# A helical minibinder against the toxin HicA

The starting design was a helical minibinder of 71 residues that laid its first two helices against the sheet, loops and adjoining helix of the bacterial toxin HicA.

Target sequence: MPRKLPQVSGDELLRALKRLGFVEQRQRGSHVHLKRLSDNRRLTVPIHKGKTIPPGTLRAILRDGELSVEDLIANL

Starting binder: TTEEDEEELEELIDAFIALAESGEGDDAEYYSAYNRALTNIFDREEEDETSLSTLLAETRRALRRLRRRRD

Predicted starting complex, target first:
Amino acid sequence: MPRKLPQVSGDELLRALKRLGFVEQRQRGSHVHLKRLSDNRRLTVPIHKGKTIPPGTLRAILRDGELSVEDLIANL
Amino acid sequence: TTEEDEEELEELIDAFIALAESGEGDDAEYYSAYNRALTNIFDREEEDETSLSTLLAETRRALRRLRRRRD
Repeated sequence: MPRKLPQVSGDELLRALKRLGFVEQRQRGSHVHLKRLSDNRRLTVPIHKGKTIPPGTLRAILRDGELSVEDLIANL
Repeated sequence: TTEEDEEELEELIDAFIALAESGEGDDAEYYSAYNRALTNIFDREEEDETSLSTLLAETRRALRRLRRRRD
């Protein structure tokens, strides 16, 4: 069973995604767009200073990136 | 017109961001639709330019669908 979803900020998620092979492409307002160069998959991360990402949004990001909760935790 | 199409694409991206930020906060469906639209847009930038008008139409459609869900 997957581990419990951690509470992370957009900045923490962005850092973890970069360690997982995503490269920041563009920032639009409060959203950063990344691409994983190995398979060209793209993700968008909302960055709101001082706020954690809502759990549903975080799950959707992980699902769209084909990342496990364990992948995220290992790269925080 | 390519420059005008690129401007419209940027405006559509901004509209998706505004919609996502104006929602009830935690809405995975908005994120998924937004990320899919952006993925299509950025993939076009790496492909043949002849597909831009198609991407614009698809992106407008996706945005309208999300706006209707709010109504």

Binder helix 1 ran past the target's R28, S30 and H31. Helix 2 stretched from the target's helix, around A60 and D64, across T44 and H33 to the basic side chains of R42 and R26. All structures and effects on binding described here were computed, and are plausible estimates rather than measurements. Each mutant was built on the best binder so far, called the template.

## Across the target's sheet

The first mutation was E to D at position 10, where the helix 1 glutamate lay against target R28 in a salt bridge. With this change, the binder was predicted to grip the target about as well as before. Aspartate kept the same interactions, suggesting that the flexible arginine could accommodate a shorter acid.

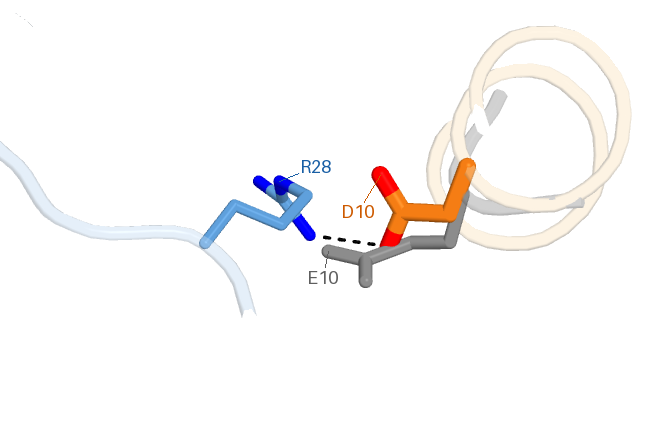
E to D at position 10 beside target R28, with the old side chain gray, the new one orange and the target blue. Dashes in these pictures mark polar contacts in a single prediction; the text follows the consensus of the predictions, so the two can differ.

The next mutant combined A to Q at position 28 with Y to H at position 31, both in helix 2. The alanine had grazed target G56 and A60, while the tyrosine hydrogen-bonded to the backbone of target T44 and rested against T44, A60, I61 and D64. The mutant was predicted to lose affinity. It could not be placed reliably on the target. Loss of the large tyrosine ring was a plausible cause, although the mutations were not separated.

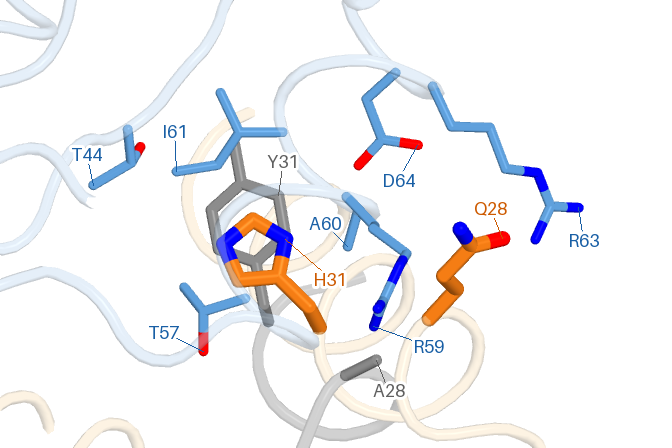
A to Q at position 28 and Y to H at position 31, near target T44, A60, I61 and D64.

N to F at position 35 replaced an amide that hydrogen-bonded to the target backbone at R42 and T44, and to the T44 side chain. Predicted binding trailed that of the template. No dependable pose emerged, but a bulky phenyl ring could not have supplied those hydrogen bonds.

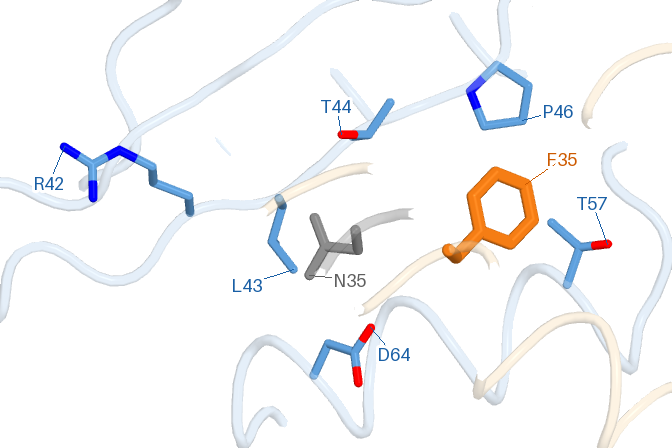
N to F at position 35, near target R42, L43 and T44.

F to Q at position 42 removed a ring that lay against target R26, H33 and R42. The binder was now expected to bind less readily. Its placement became uncertain, perhaps because glutamine lacked the flat face that suits arginine and histidine neighbours.

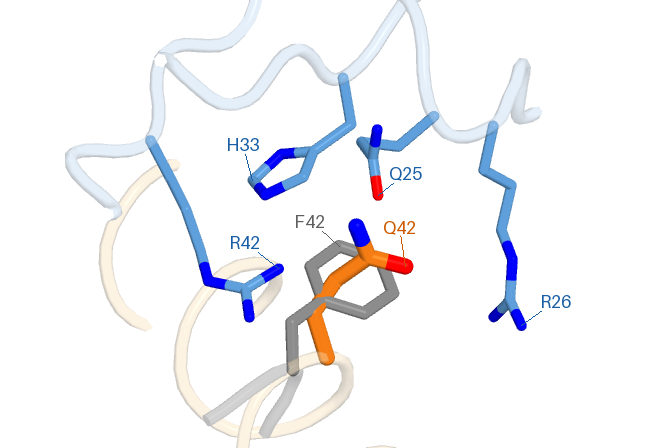
F to Q at position 42, among target R26, H33 and R42.

L to M at position 38 was paired with S to R at position 53. The leucine had only brushed target H33 and T44, and the serine, in helix 3, had no lasting contact. Predicted affinity stayed the same. Methionine settled against target H31 and T44, while the arginine found no partner. Binder E6 gained a salt bridge to target R28 and binder D14 a hydrogen bond to target H31, without evident benefit.

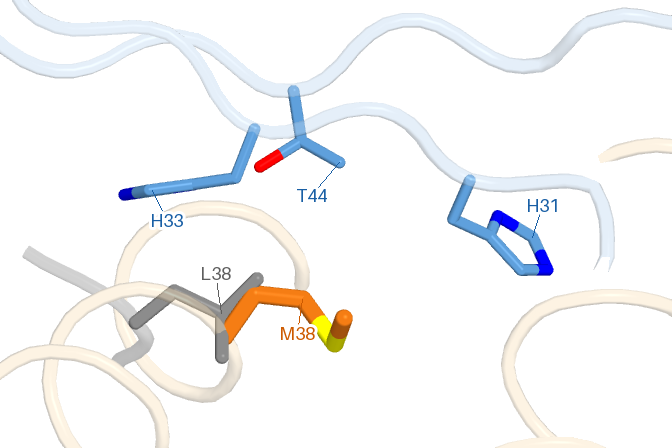
L to M at position 38, near target H31, H33 and T44.

F to Y at position 42 added a hydroxyl to the ring beside target R26, H33 and R42. When it was introduced, modelled binding was essentially unchanged. Tyrosine lay against target R26, R28 and H33 and hydrogen-bonded to R28. Together with the glutamine result, this suggested that the aromatic ring was what mattered. The starting design remained the template.

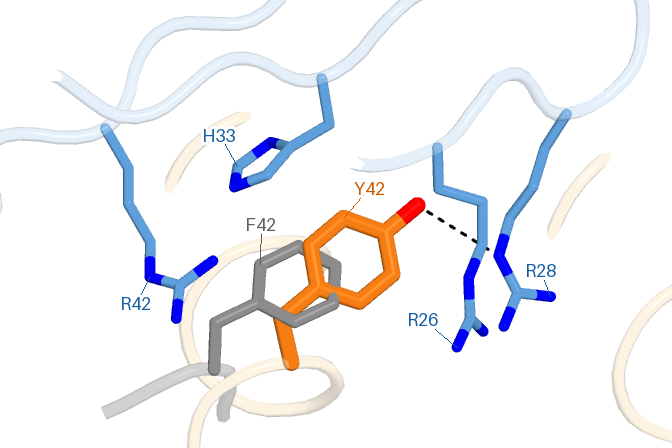
F to Y at position 42, among target R26, R28, H33 and R42.

## The loop beside target H31 and the centre of the interface

One mutant joined E to D at position 10, I to G at position 17 and R to L at position 44. The glutamate had paired with target R28, the isoleucine had leaned on target H31, and the arginine had no regular partner. With these mutations, the binder was predicted to grip the target better, and it became the template. Aspartate kept the salt bridge and touched target G29, glycine scarcely reached target H31, and leucine stayed out of contact. Binder E6 and L9 now engaged target R28, and binder D14 hydrogen-bonded to the backbone of target S30. Removing the isoleucine may have let helix 1 settle against this loop. Since aspartate alone had been neutral, at least one other mutation probably contributed.

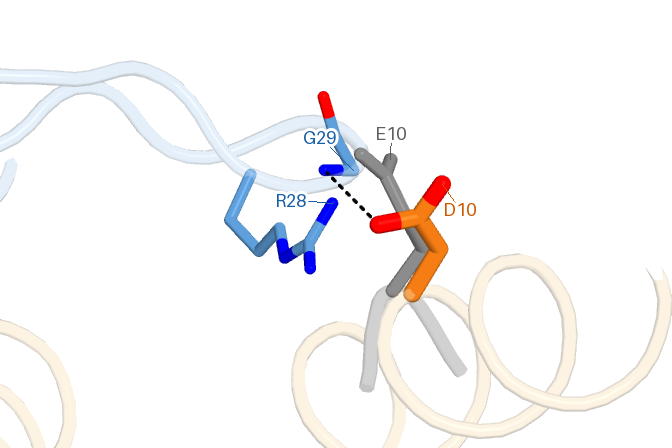
E to D at position 10 beside target R28 and G29, with the old binder laid onto the new pose.

N to D at position 35 put a charge on the residue that hydrogen-bonded to target R42 and T44 and touched L43. The mutant was predicted to lose affinity. Aspartate still bonded to target T44, but lost the R42 backbone and sat close to the negative D64. As with phenylalanine, the missing amide donor was a likely cause, here compounded by repulsion.

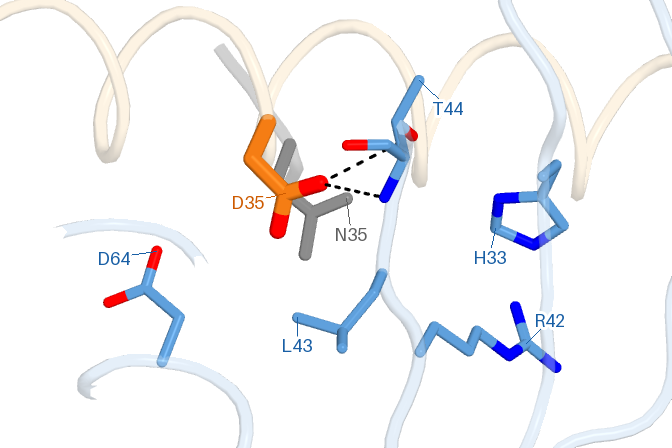
N to D at position 35, near target R42, T44 and D64.

E to D at position 29 shortened a helix 2 acid that had no consistent target contact. Computed binding resembled that of the template. The aspartate was equally unengaged, which probably explained the tolerance, although binder Y34 gained packing against target H31.

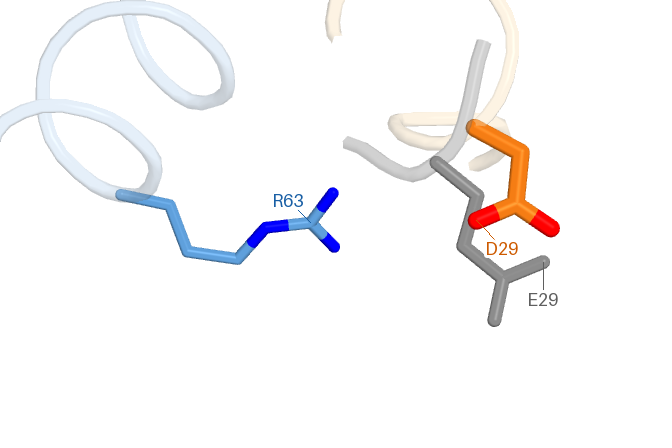
E to D at position 29, with target R63.

Y to S at position 31, S to N at position 32 and T to H at position 39 were then made together. On the target, the tyrosine had bonded to the T44 backbone and covered A60, I61 and D64, the serine had bonded to D64, and the threonine had bonded to H33 and touched R42. The binder was now predicted to bind far less readily. No trustworthy pose was found. Losing the tyrosine was again a suspect, but its share could not be isolated.

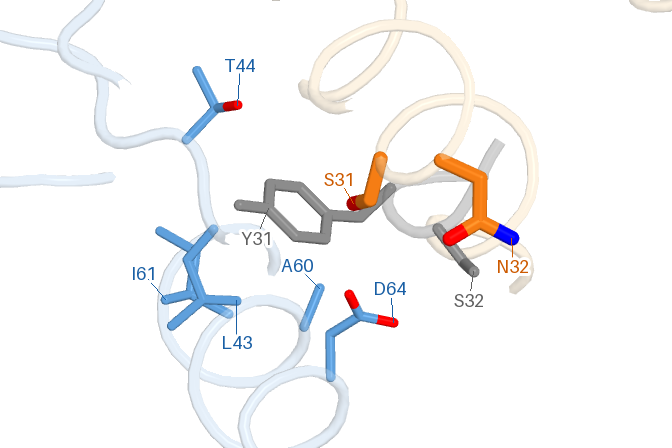
Y to S at position 31 and S to N at position 32, laid onto the earlier pose near target T44, A60, I61 and D64.

E to A at position 24 accompanied Y to F at position 34. The glutamate had no stable contact, whereas the tyrosine hydrogen-bonded to target H31 and rested on T44. Predicted affinity rose sharply, and both mutations entered the template. Phenylalanine packed against target H31 and T44, and binder D14 and E21 gained hydrogen bonds to that histidine. Binder D14 also pressed against target S30, while binder D27 left target G56. Removing the hydroxyl may have freed the histidine for the acids of helix 1, though neither mutation was tested alone.

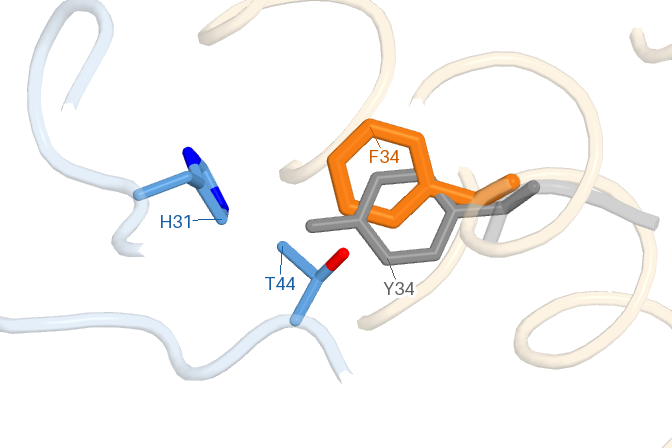
Y to F at position 34, beside target H31 and T44.

S to H at position 32 came with T to N at position 39. The serine had hydrogen-bonded to target D64, and the threonine to target H33 while touching R42. When these were introduced, modelled binding was weakened. Histidine retained the bond to target D64, but asparagine kept only the R42 contact. Binder I13 reached target H31, and binder A28 left target R63. The lost bond to target H33 offered one possible explanation, and added bulk at position 32 another.

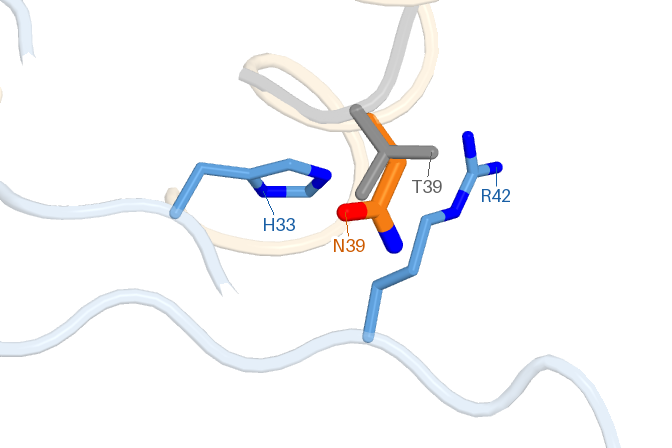
T to N at position 39, beside target H33 and R42.

## The arginine-rich edges and their surroundings

E to D at position 6 shortened a helix 1 acid paired with target R28. With it, the binder was expected to grip the target about equally well. The salt bridge survived, suggesting that either length sufficed, although binder A28 lost contact with target R63.

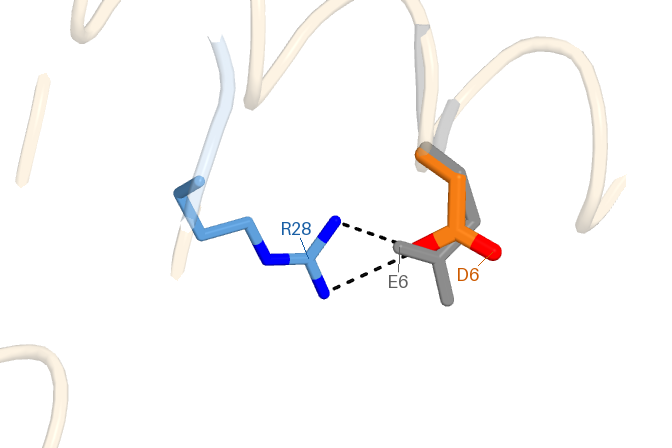
E to D at position 6, beside target R28.

E to A at position 45 removed a helix 2 acid that lay against target R26 and formed salt bridges with R26 and R28. The mutant was predicted to lose affinity. Alanine only skimmed target R26. Contacts shifted elsewhere, including a new salt bridge from binder E29 to target R63, but apparently did not replace the lost charge pairing.

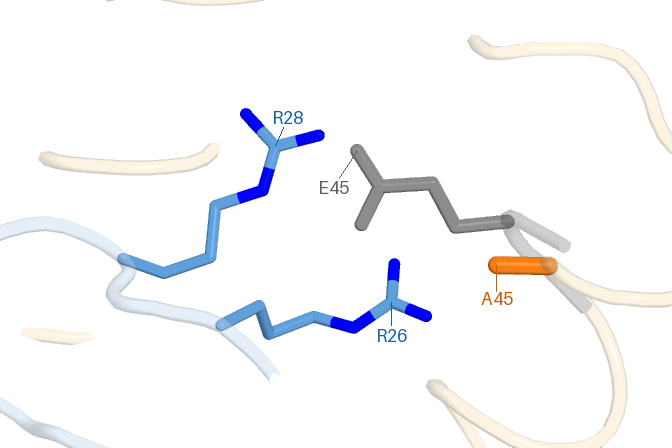
E to A at position 45, beside target R26 and R28.

A to P at position 28 altered a residue near the start of helix 2 that rested on target A60 and R63. Predicted binding far surpassed that of the template, and the mutation was carried forward. Proline kept the contact with target R63, and binder N35 gained a hydrogen bond to target D64. These modest changes hardly explained so large a gain. Proline is often favoured in the first turn of a helix and may have steadied this end.

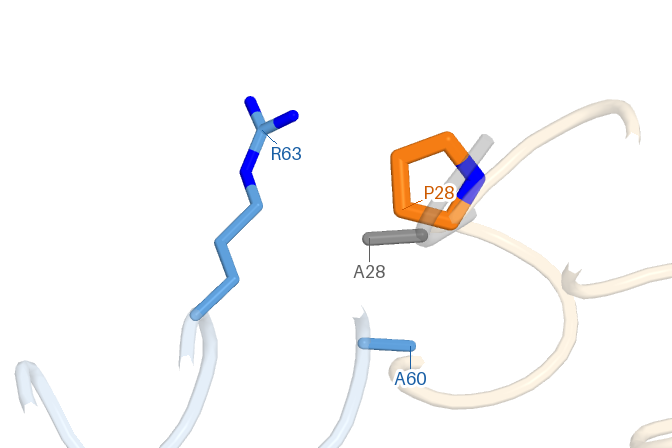
A to P at position 28, beside target A60 and R63.

N to V at position 40 changed a helix 2 residue with no persistent target partner. The binder was predicted to bind as before. Valine also stayed clear, so its hydrophobic surface presumably had nothing to bury against.

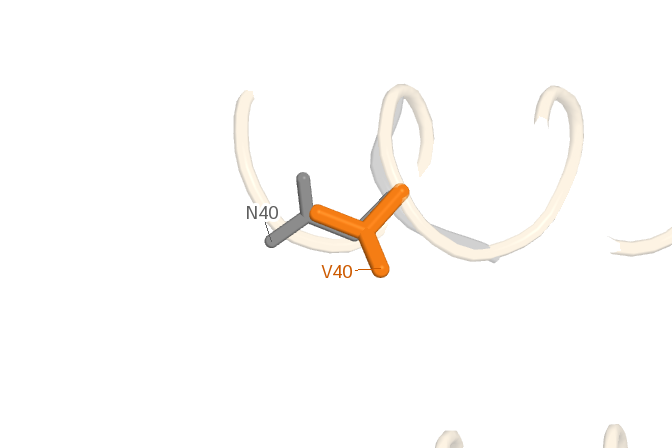
N to V at position 40, with no target residue near enough to draw.

L to M at position 52 changed a helix 3 residue without regular target contact. Predicted affinity stayed the same. Methionine just reached target R28, probably too lightly to matter.

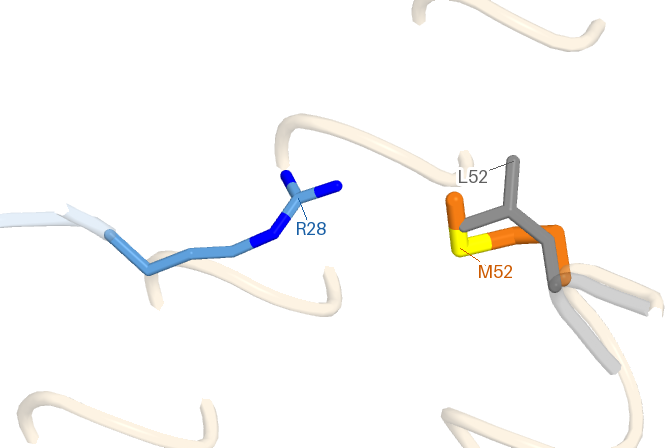
L to M at position 52, with target R28.

R to A at position 65 removed a helix 3 charge that did not engage the target. When it was introduced, computed binding was essentially unchanged. Alanine was likewise unengaged, consistent with a position outside the interface.

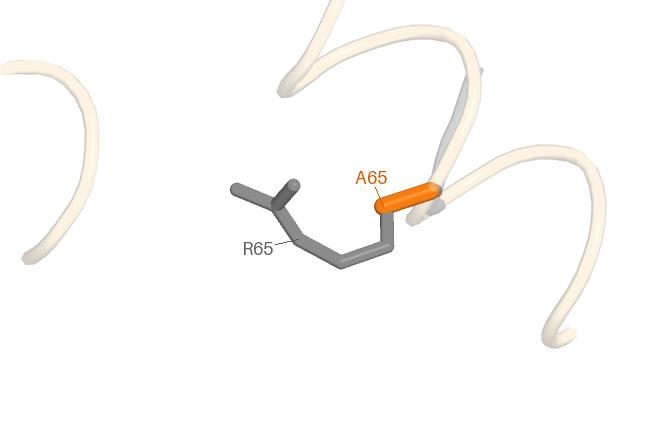
R to A at position 65, with no target residue near enough to draw.

## The whole interface

The best design was the template that acquired P28, and it was predicted to bind far better than the start. It carried D10, G17, A24, P28, F34 and L44 in place of the original residues.

Final binder: TTEEDEEELDELIDAFGALAESGAGDDPEYYSAFNRALTNIFDLEEEDETSLSTLLAETRRALRRLRRRRD

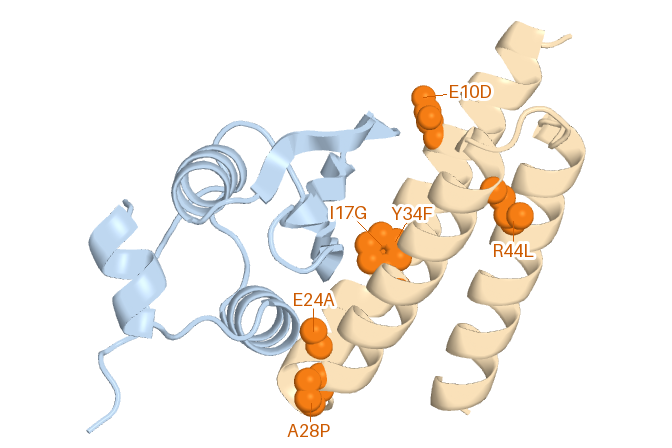
The final complex, with the target pale blue, the binder pale orange and the changed side chains as orange spheres.

The predictions favoured a binder that met the target's arginines with acids: positions 6 and 10 for R28, position 45 for R26 and R28, and position 43 for R42. Either acid served at 6 and 10. At the centre, they favoured binder Y31 spanning the target's strand and helix, a neutral amide at 35 bonding to the target backbone, and an aromatic ring at 42. Binder S32 and T39 supplied small polar partners for target D64 and H33. Around target H31, the preferred arrangement combined binder F34 with D14 and E21, alongside G17, although those residues were not assessed individually. Proline at 28 was the only mutation to improve predicted binding on its own.

The changes tried at binder positions 29 and 40 and in helix 3 offered little. The predictions argued against a ring or a negative charge at 35, against removing the ring at 42 or the acid at 45, and, less certainly, against shrinking binder Y31 or enlarging the side chains at 32 and 39.